The target is a small protein annotated as Group-specific protein. The binder, an antibody Fv, covers a surface of beta strands and the loops around them.

Target sequence: MRYELFSVSGDHITTFESAWRFQEGEQIFVHDDQTKRNFIIIRLTHDVFQQNKHVIRLYCQEKKVYA

Starting Fv: VH: EVQLVESGGGLVQPGGSLRLSCAASGFTLINSSINWVRQAPGKGLEWVGEIYIFRSSSTTHYAESVKGRFTISRDDSKNSLYLQMNSLKTEDTAVYYCARIPYGSDGGSEGGLGMDPWGQGTTVTVSS VL: DIVMTQTPLSLSVTPGQPASISCKSSQSLLGFFGMHFLNWVLQKPGQSPQRLIYERSNRFSGVPDRFSGSGSGTDFTLKISRVEAEDVGVYYCMQFMTYITFGQGTKLEIK

On the target, the site combines nonpolar V8, I40 and I42 with aromatic Y59 and Y66, polar Q27 and Q61, and charged E24, R43 and K63. Binder residues are marked HC (heavy chain) or LC (light chain), and numbering runs sequentially along each chain. All structures and binding effects here are computed predictions, and none has been measured. Each mutant is compared with the parent sequence, the best design up to that point.

## Mutant 1: LC F37->Y

Problem: LC F37, in CDR-L1, rests against target V8. What happens when LC F37->Y adds a hydroxyl to the ring?

Solution: Predicted binding is much weaker. The model cannot place the mutant with confidence, so its contacts are unknown. The hydroxyl may be hard to accommodate in a snug, nonpolar spot.

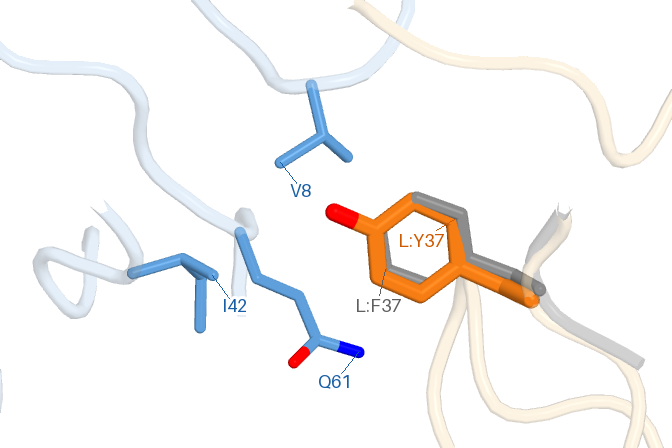
LC F37->Y near target V8, I42 and Q61, with the old side chain gray, the new one orange and target residues blue. These views use one predicted model apiece and draw its polar contacts as dashes; a bond that most other predictions lack is treated as absent in the text.

## Mutant 2: HC E50->R

Problem: HC E50, in CDR-H2, forms a salt bridge with target K63. How does the charge reversal HC E50->R fare?

Solution: It scores far below the parent sequence, with no reliable docking. The swap probably turns attraction to the lysine into repulsion.

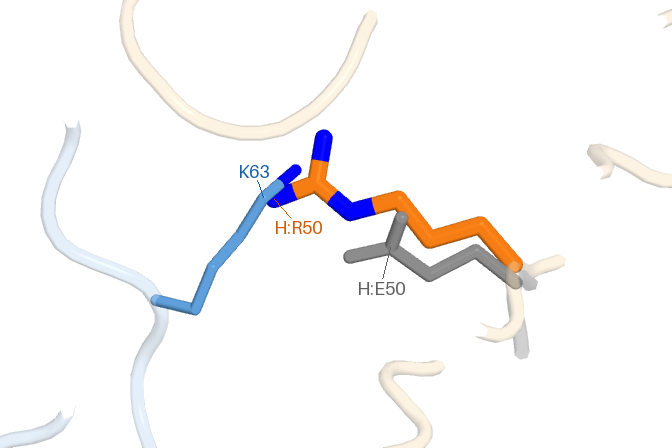
HC E50->R beside target K63, with the mutant overlaid on the parent's pose.

## Mutant 3: LC F37->L

Problem: LC F37->L keeps the side chain beside target V8 nonpolar but removes its ring. What does that change?

Solution: By the model, the mutant is less likely to bind. Its placement is uncertain, but the loss is smaller than with tyrosine. Leucine may offer suitable chemistry without phenylalanine's shape.

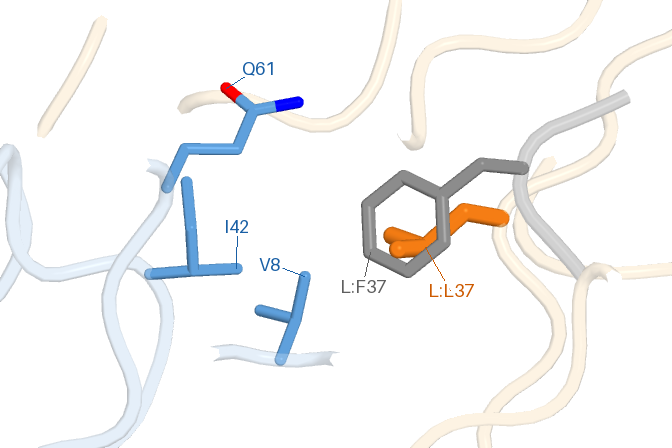
LC F37->L with target V8, I42 and Q61.

## Mutant 4: LC G31->A

Problem: LC G31, in CDR-L1, only grazes target V8. What does the extra methyl of LC G31->A do?

Solution: It brings a predicted gain and joins the parent sequence. The alanine sits against V8, while HC L113 picks up target I42 and LC F32 adds target S7 and C60. The methyl likely fills a small gap and may steady the loop.

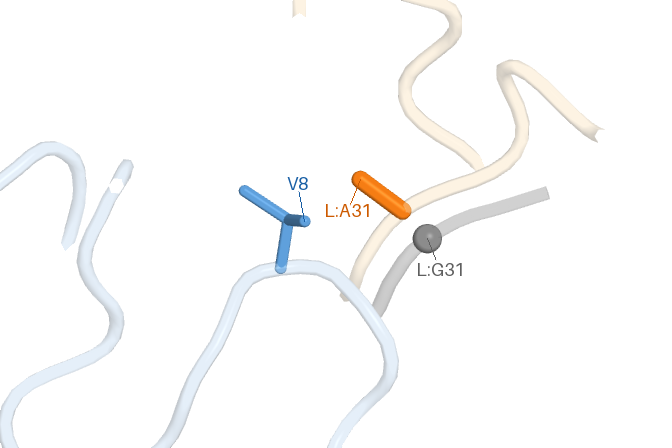
LC G31->A next to target V8.

## Mutant 5: LC F32->Y

Problem: LC F32, in CDR-L1, nestles among target S7, V8, I42, R43, Y59 and C60, and shares a backbone hydrogen bond with V8. How does LC F32->Y compare?

Solution: The predicted loss is large. Tyrosine keeps the backbone bond but packs only against target G10 and Y59. LC F37 also loses target Q61, and LC M97 loses target V8. The hydroxyl seems to push the ring out of its niche, disturbing its neighbors.

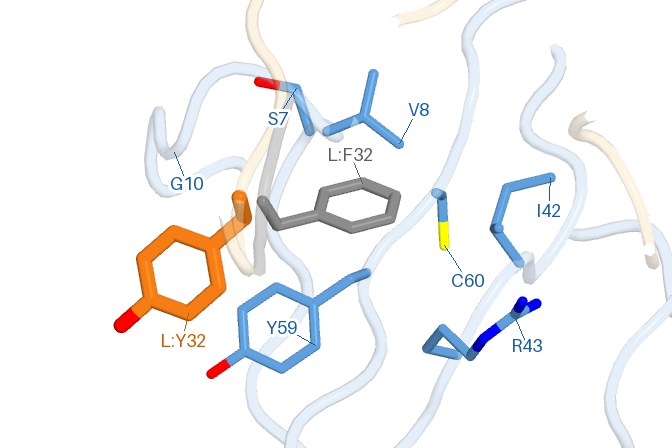
LC F32->Y among target S7, V8, G10, I42, R43, Y59 and C60.

## Mutant 6: LC T98->D

Problem: LC T98, in CDR-L3, makes only glancing contact with target Y66. What follows from LC T98->D?

Solution: Predicted binding is stronger, and the swap is carried forward. Aspartate hydrogen-bonds to Y66, which plausibly explains the gain. Its negative charge may also suit nearby target K64.

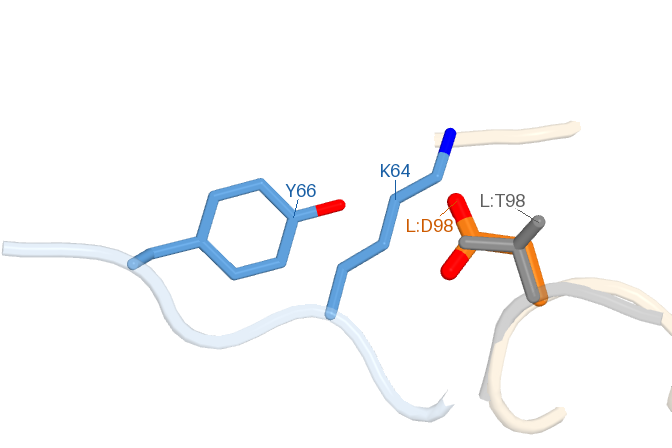
LC T98->D with target K64 and Y66.

## Mutant 7: HC S105->R

Problem: HC S105, in CDR-H3, brushes target E24. What happens when HC S105->R puts a positive charge there?

Solution: The mutant scores about level with the parent sequence, which stays as it is. Arginine does form a salt bridge with E24, but the cost of shedding water and pinning down a flexible side chain may cancel the benefit.

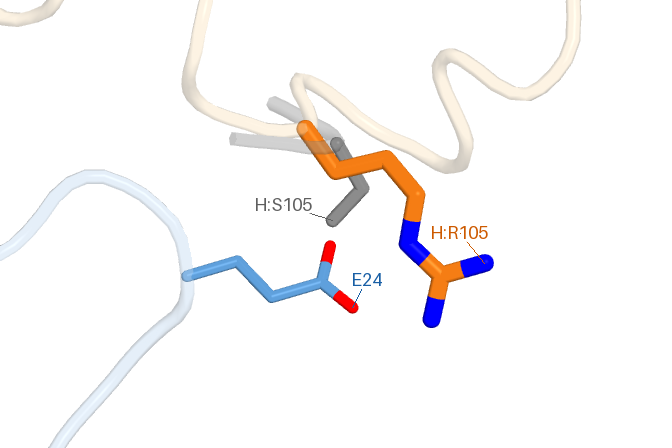
HC S105->R beside target E24.

## Mutant 8: LC F37->R

Problem: LC F37 now lies against both target V8 and Q61. How does the longer, charged side chain of LC F37->R fare?

Solution: The model finds it far less likely to bind and settles on no convincing complex. Burying a charge beside a valine while giving up the ring is probably costly.

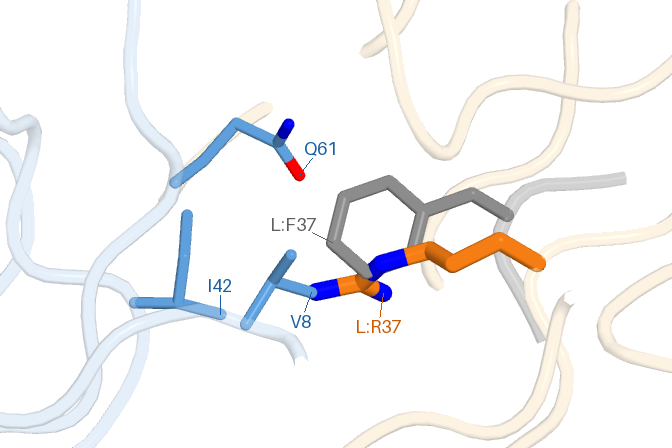
LC F37->R near target V8, I42 and Q61.

## Mutant 9: LC D98->R

Problem: LC D98 hydrogen-bonds to target Y66. What is the effect of LC D98->R?

Solution: Predicted binding is far weaker. Arginine drops that bond and merely skims target E62 and K64. Hydrogen bonds from LC Y99 to the target K64 backbone and from HC R55 to target Q23 also disappear. A long, positive side chain seems poorly matched to this lysine-bearing loop.

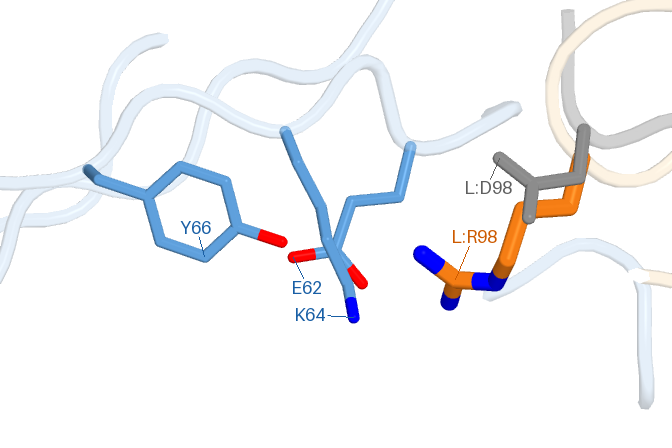
LC D98->R with target E62, K64 and Y66.

## Mutant 10: HC S57->Q

Problem: HC S57, in CDR-H2, just reaches target Q27. What does lengthening it with HC S57->Q do?

Solution: Predicted binding is essentially unchanged, and the parent sequence keeps its serine. Glutamine finds no lasting partner on the target, suggesting that this position contributes little.

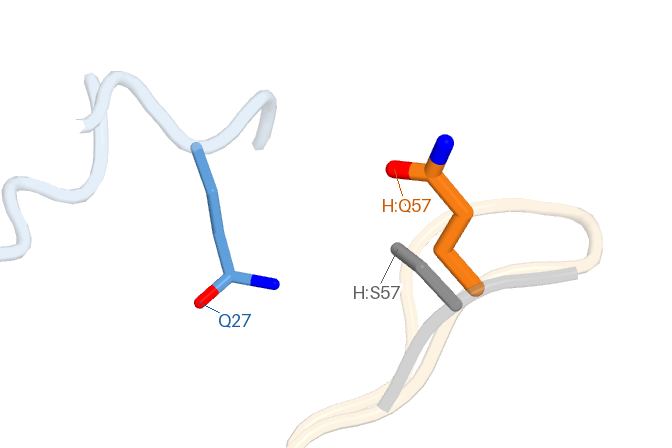
HC S57->Q near target Q27.

## Mutant 11: HC G112->R

Problem: HC G112, in CDR-H3, has no consistent contact with the target. How does HC G112->R compare?

Solution: It scores above the parent sequence and replaces it. Arginine forms a salt bridge with target E24 and a hydrogen bond to the target I42 backbone. LC F33 gains contact with target T45, while LC Y99 loses its packing against target Y66. The backbone anchor may be what distinguishes this arginine from the one at HC 105.

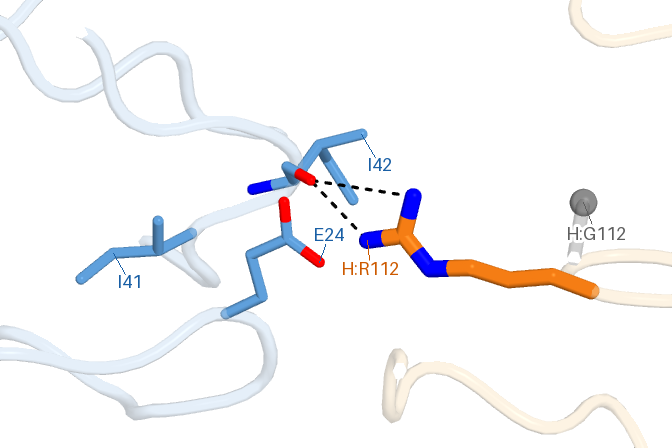
HC G112->R with target E24, I41 and I42.

## Mutant 12: LC D98->W

Problem: LC D98 both leans on target Y66 and hydrogen-bonds to it. What happens with the large aromatic ring of LC D98->W?

Solution: The result is a predicted loss. Tryptophan lies against target K64 instead, and LC Y99 loses touch with target K63. The new packing apparently cannot make up for the bond to Y66.

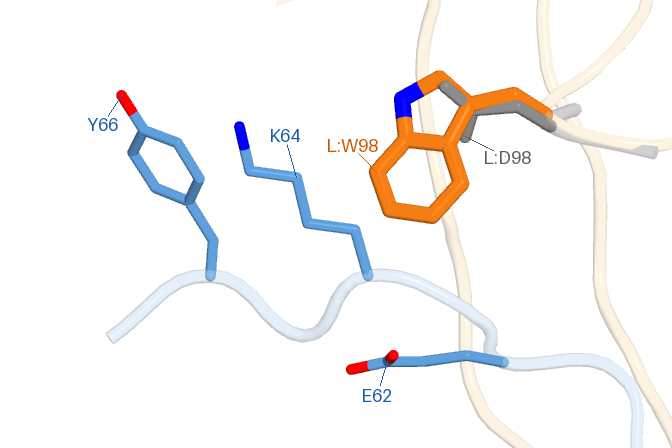
LC D98->W near target E62, K64 and Y66.

## Mutant 13: LC F37->R

Problem: LC F37 still contacts target V8 and Q61. How does LC F37->R fare now that the parent sequence carries HC R112?

Solution: It again scores far below the parent, without a dependable binding geometry. The added heavy-chain contacts do not seem to lessen the need for this ring.

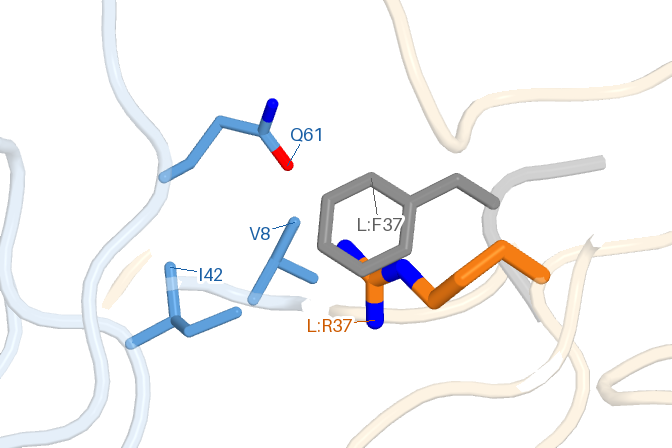
LC F37->R alongside target V8, I42 and Q61.

## Mutant 14: HC F54->G

Problem: HC F54, in CDR-H2, lies across target Q23, G25 and E26. What happens when HC F54->G removes the side chain?

Solution: The mutant is more likely to bind, by the model, and becomes the parent sequence. Glycine hardly touches the target, grazing Q27. Elsewhere, HC N31 meets target G25, HC T59 hydrogen-bonds to target N38, and LC Y99 returns to target Y66. In exchange, HC Y103 stops packing against target Q61, and LC F32 loses its backbone bond to target V8.

These mixed changes do not clearly explain the gain. Perhaps removing a bulky ring from a polar patch lets the loops settle.

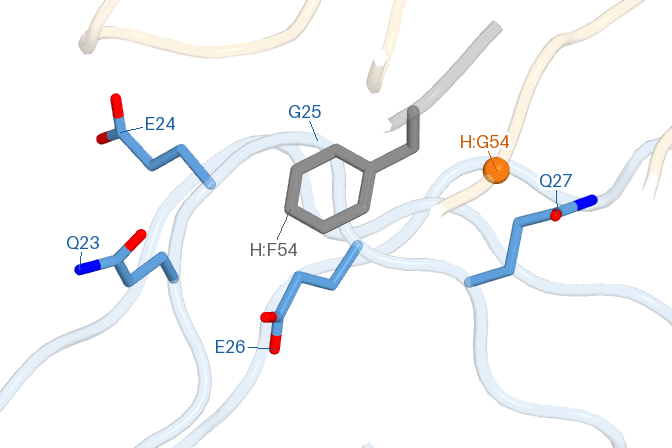
HC F54->G beside target Q23, E24, G25, E26 and Q27.

## Mutant 15: LC D98->L

Problem: LC D98 retains its packing and hydrogen bond with target Y66. What does the similarly branched but nonpolar LC D98->L do?

Solution: Predicted binding is weaker, so aspartate stays. Leucine makes no stable target contact, and HC Y103 loses its hydrogen bond to target Q61. New bonds from HC H61 to the target K64 backbone and from LC Y99 to Y66 apparently fail to compensate for the missing carboxylate.

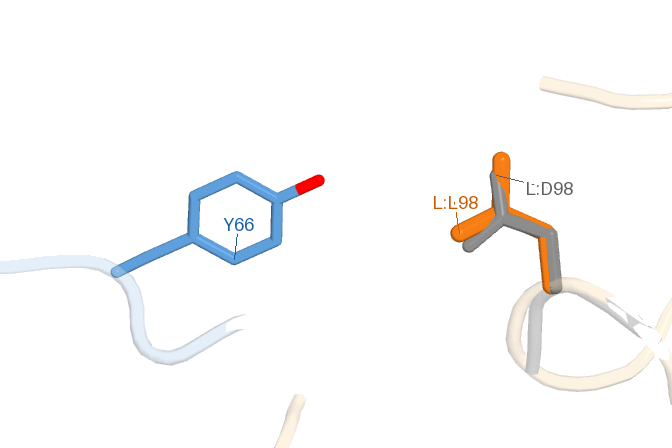
LC D98->L next to target Y66.

## What this target wants

The best design is mutant 14, which combines LC G31->A, LC T98->D, HC G112->R and HC F54->G. It scores far above the start, and its interface is predicted with confidence.

Final Fv: VH: EVQLVESGGGLVQPGGSLRLSCAASGFTLINSSINWVRQAPGKGLEWVGEIYIGRSSSTTHYAESVKGRFTISRDDSKNSLYLQMNSLKTEDTAVYYCARIPYGSDGGSEGRLGMDPWGQGTTVTVSS VL: DIVMTQTPLSLSVTPGQPASISCKSSQSLLAFFGMHFLNWVLQKPGQSPQRLIYERSNRFSGVPDRFSGSGSGTDFTLKISRVEAEDVGVYYCMQFMDYITFGQGTKLEIK

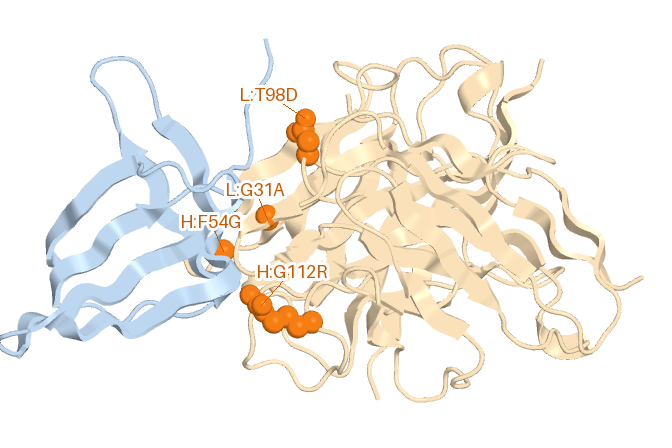
The final complex, with the target pale blue, the binder pale orange and side chains that differ from the start as orange spheres.

The predictions favor close nonpolar packing around target V8, I42 and Y59, with alanine at LC 31 and phenylalanine at LC 32 and LC 37. Even an added hydroxyl is disfavored on either ring, as are leucine and arginine at LC 37. HC Y52, HC Y103 and LC F33 also cover the target's strands, though no swap tests them.

Around that core, the model prefers well-placed polar partners: glutamate at HC 50 for target K63, aspartate at LC 98 for target Y66, and arginine at HC 112 for target E24 and the I42 backbone, despite the like charge of target R43 nearby. It favors glycine over phenylalanine at HC 54 and is indifferent to the swaps at HC 57 and HC 105. The predictions argue against reversing the charge at HC 50 or LC 98, and against trading the LC 98 aspartate for a hydrophobic side chain.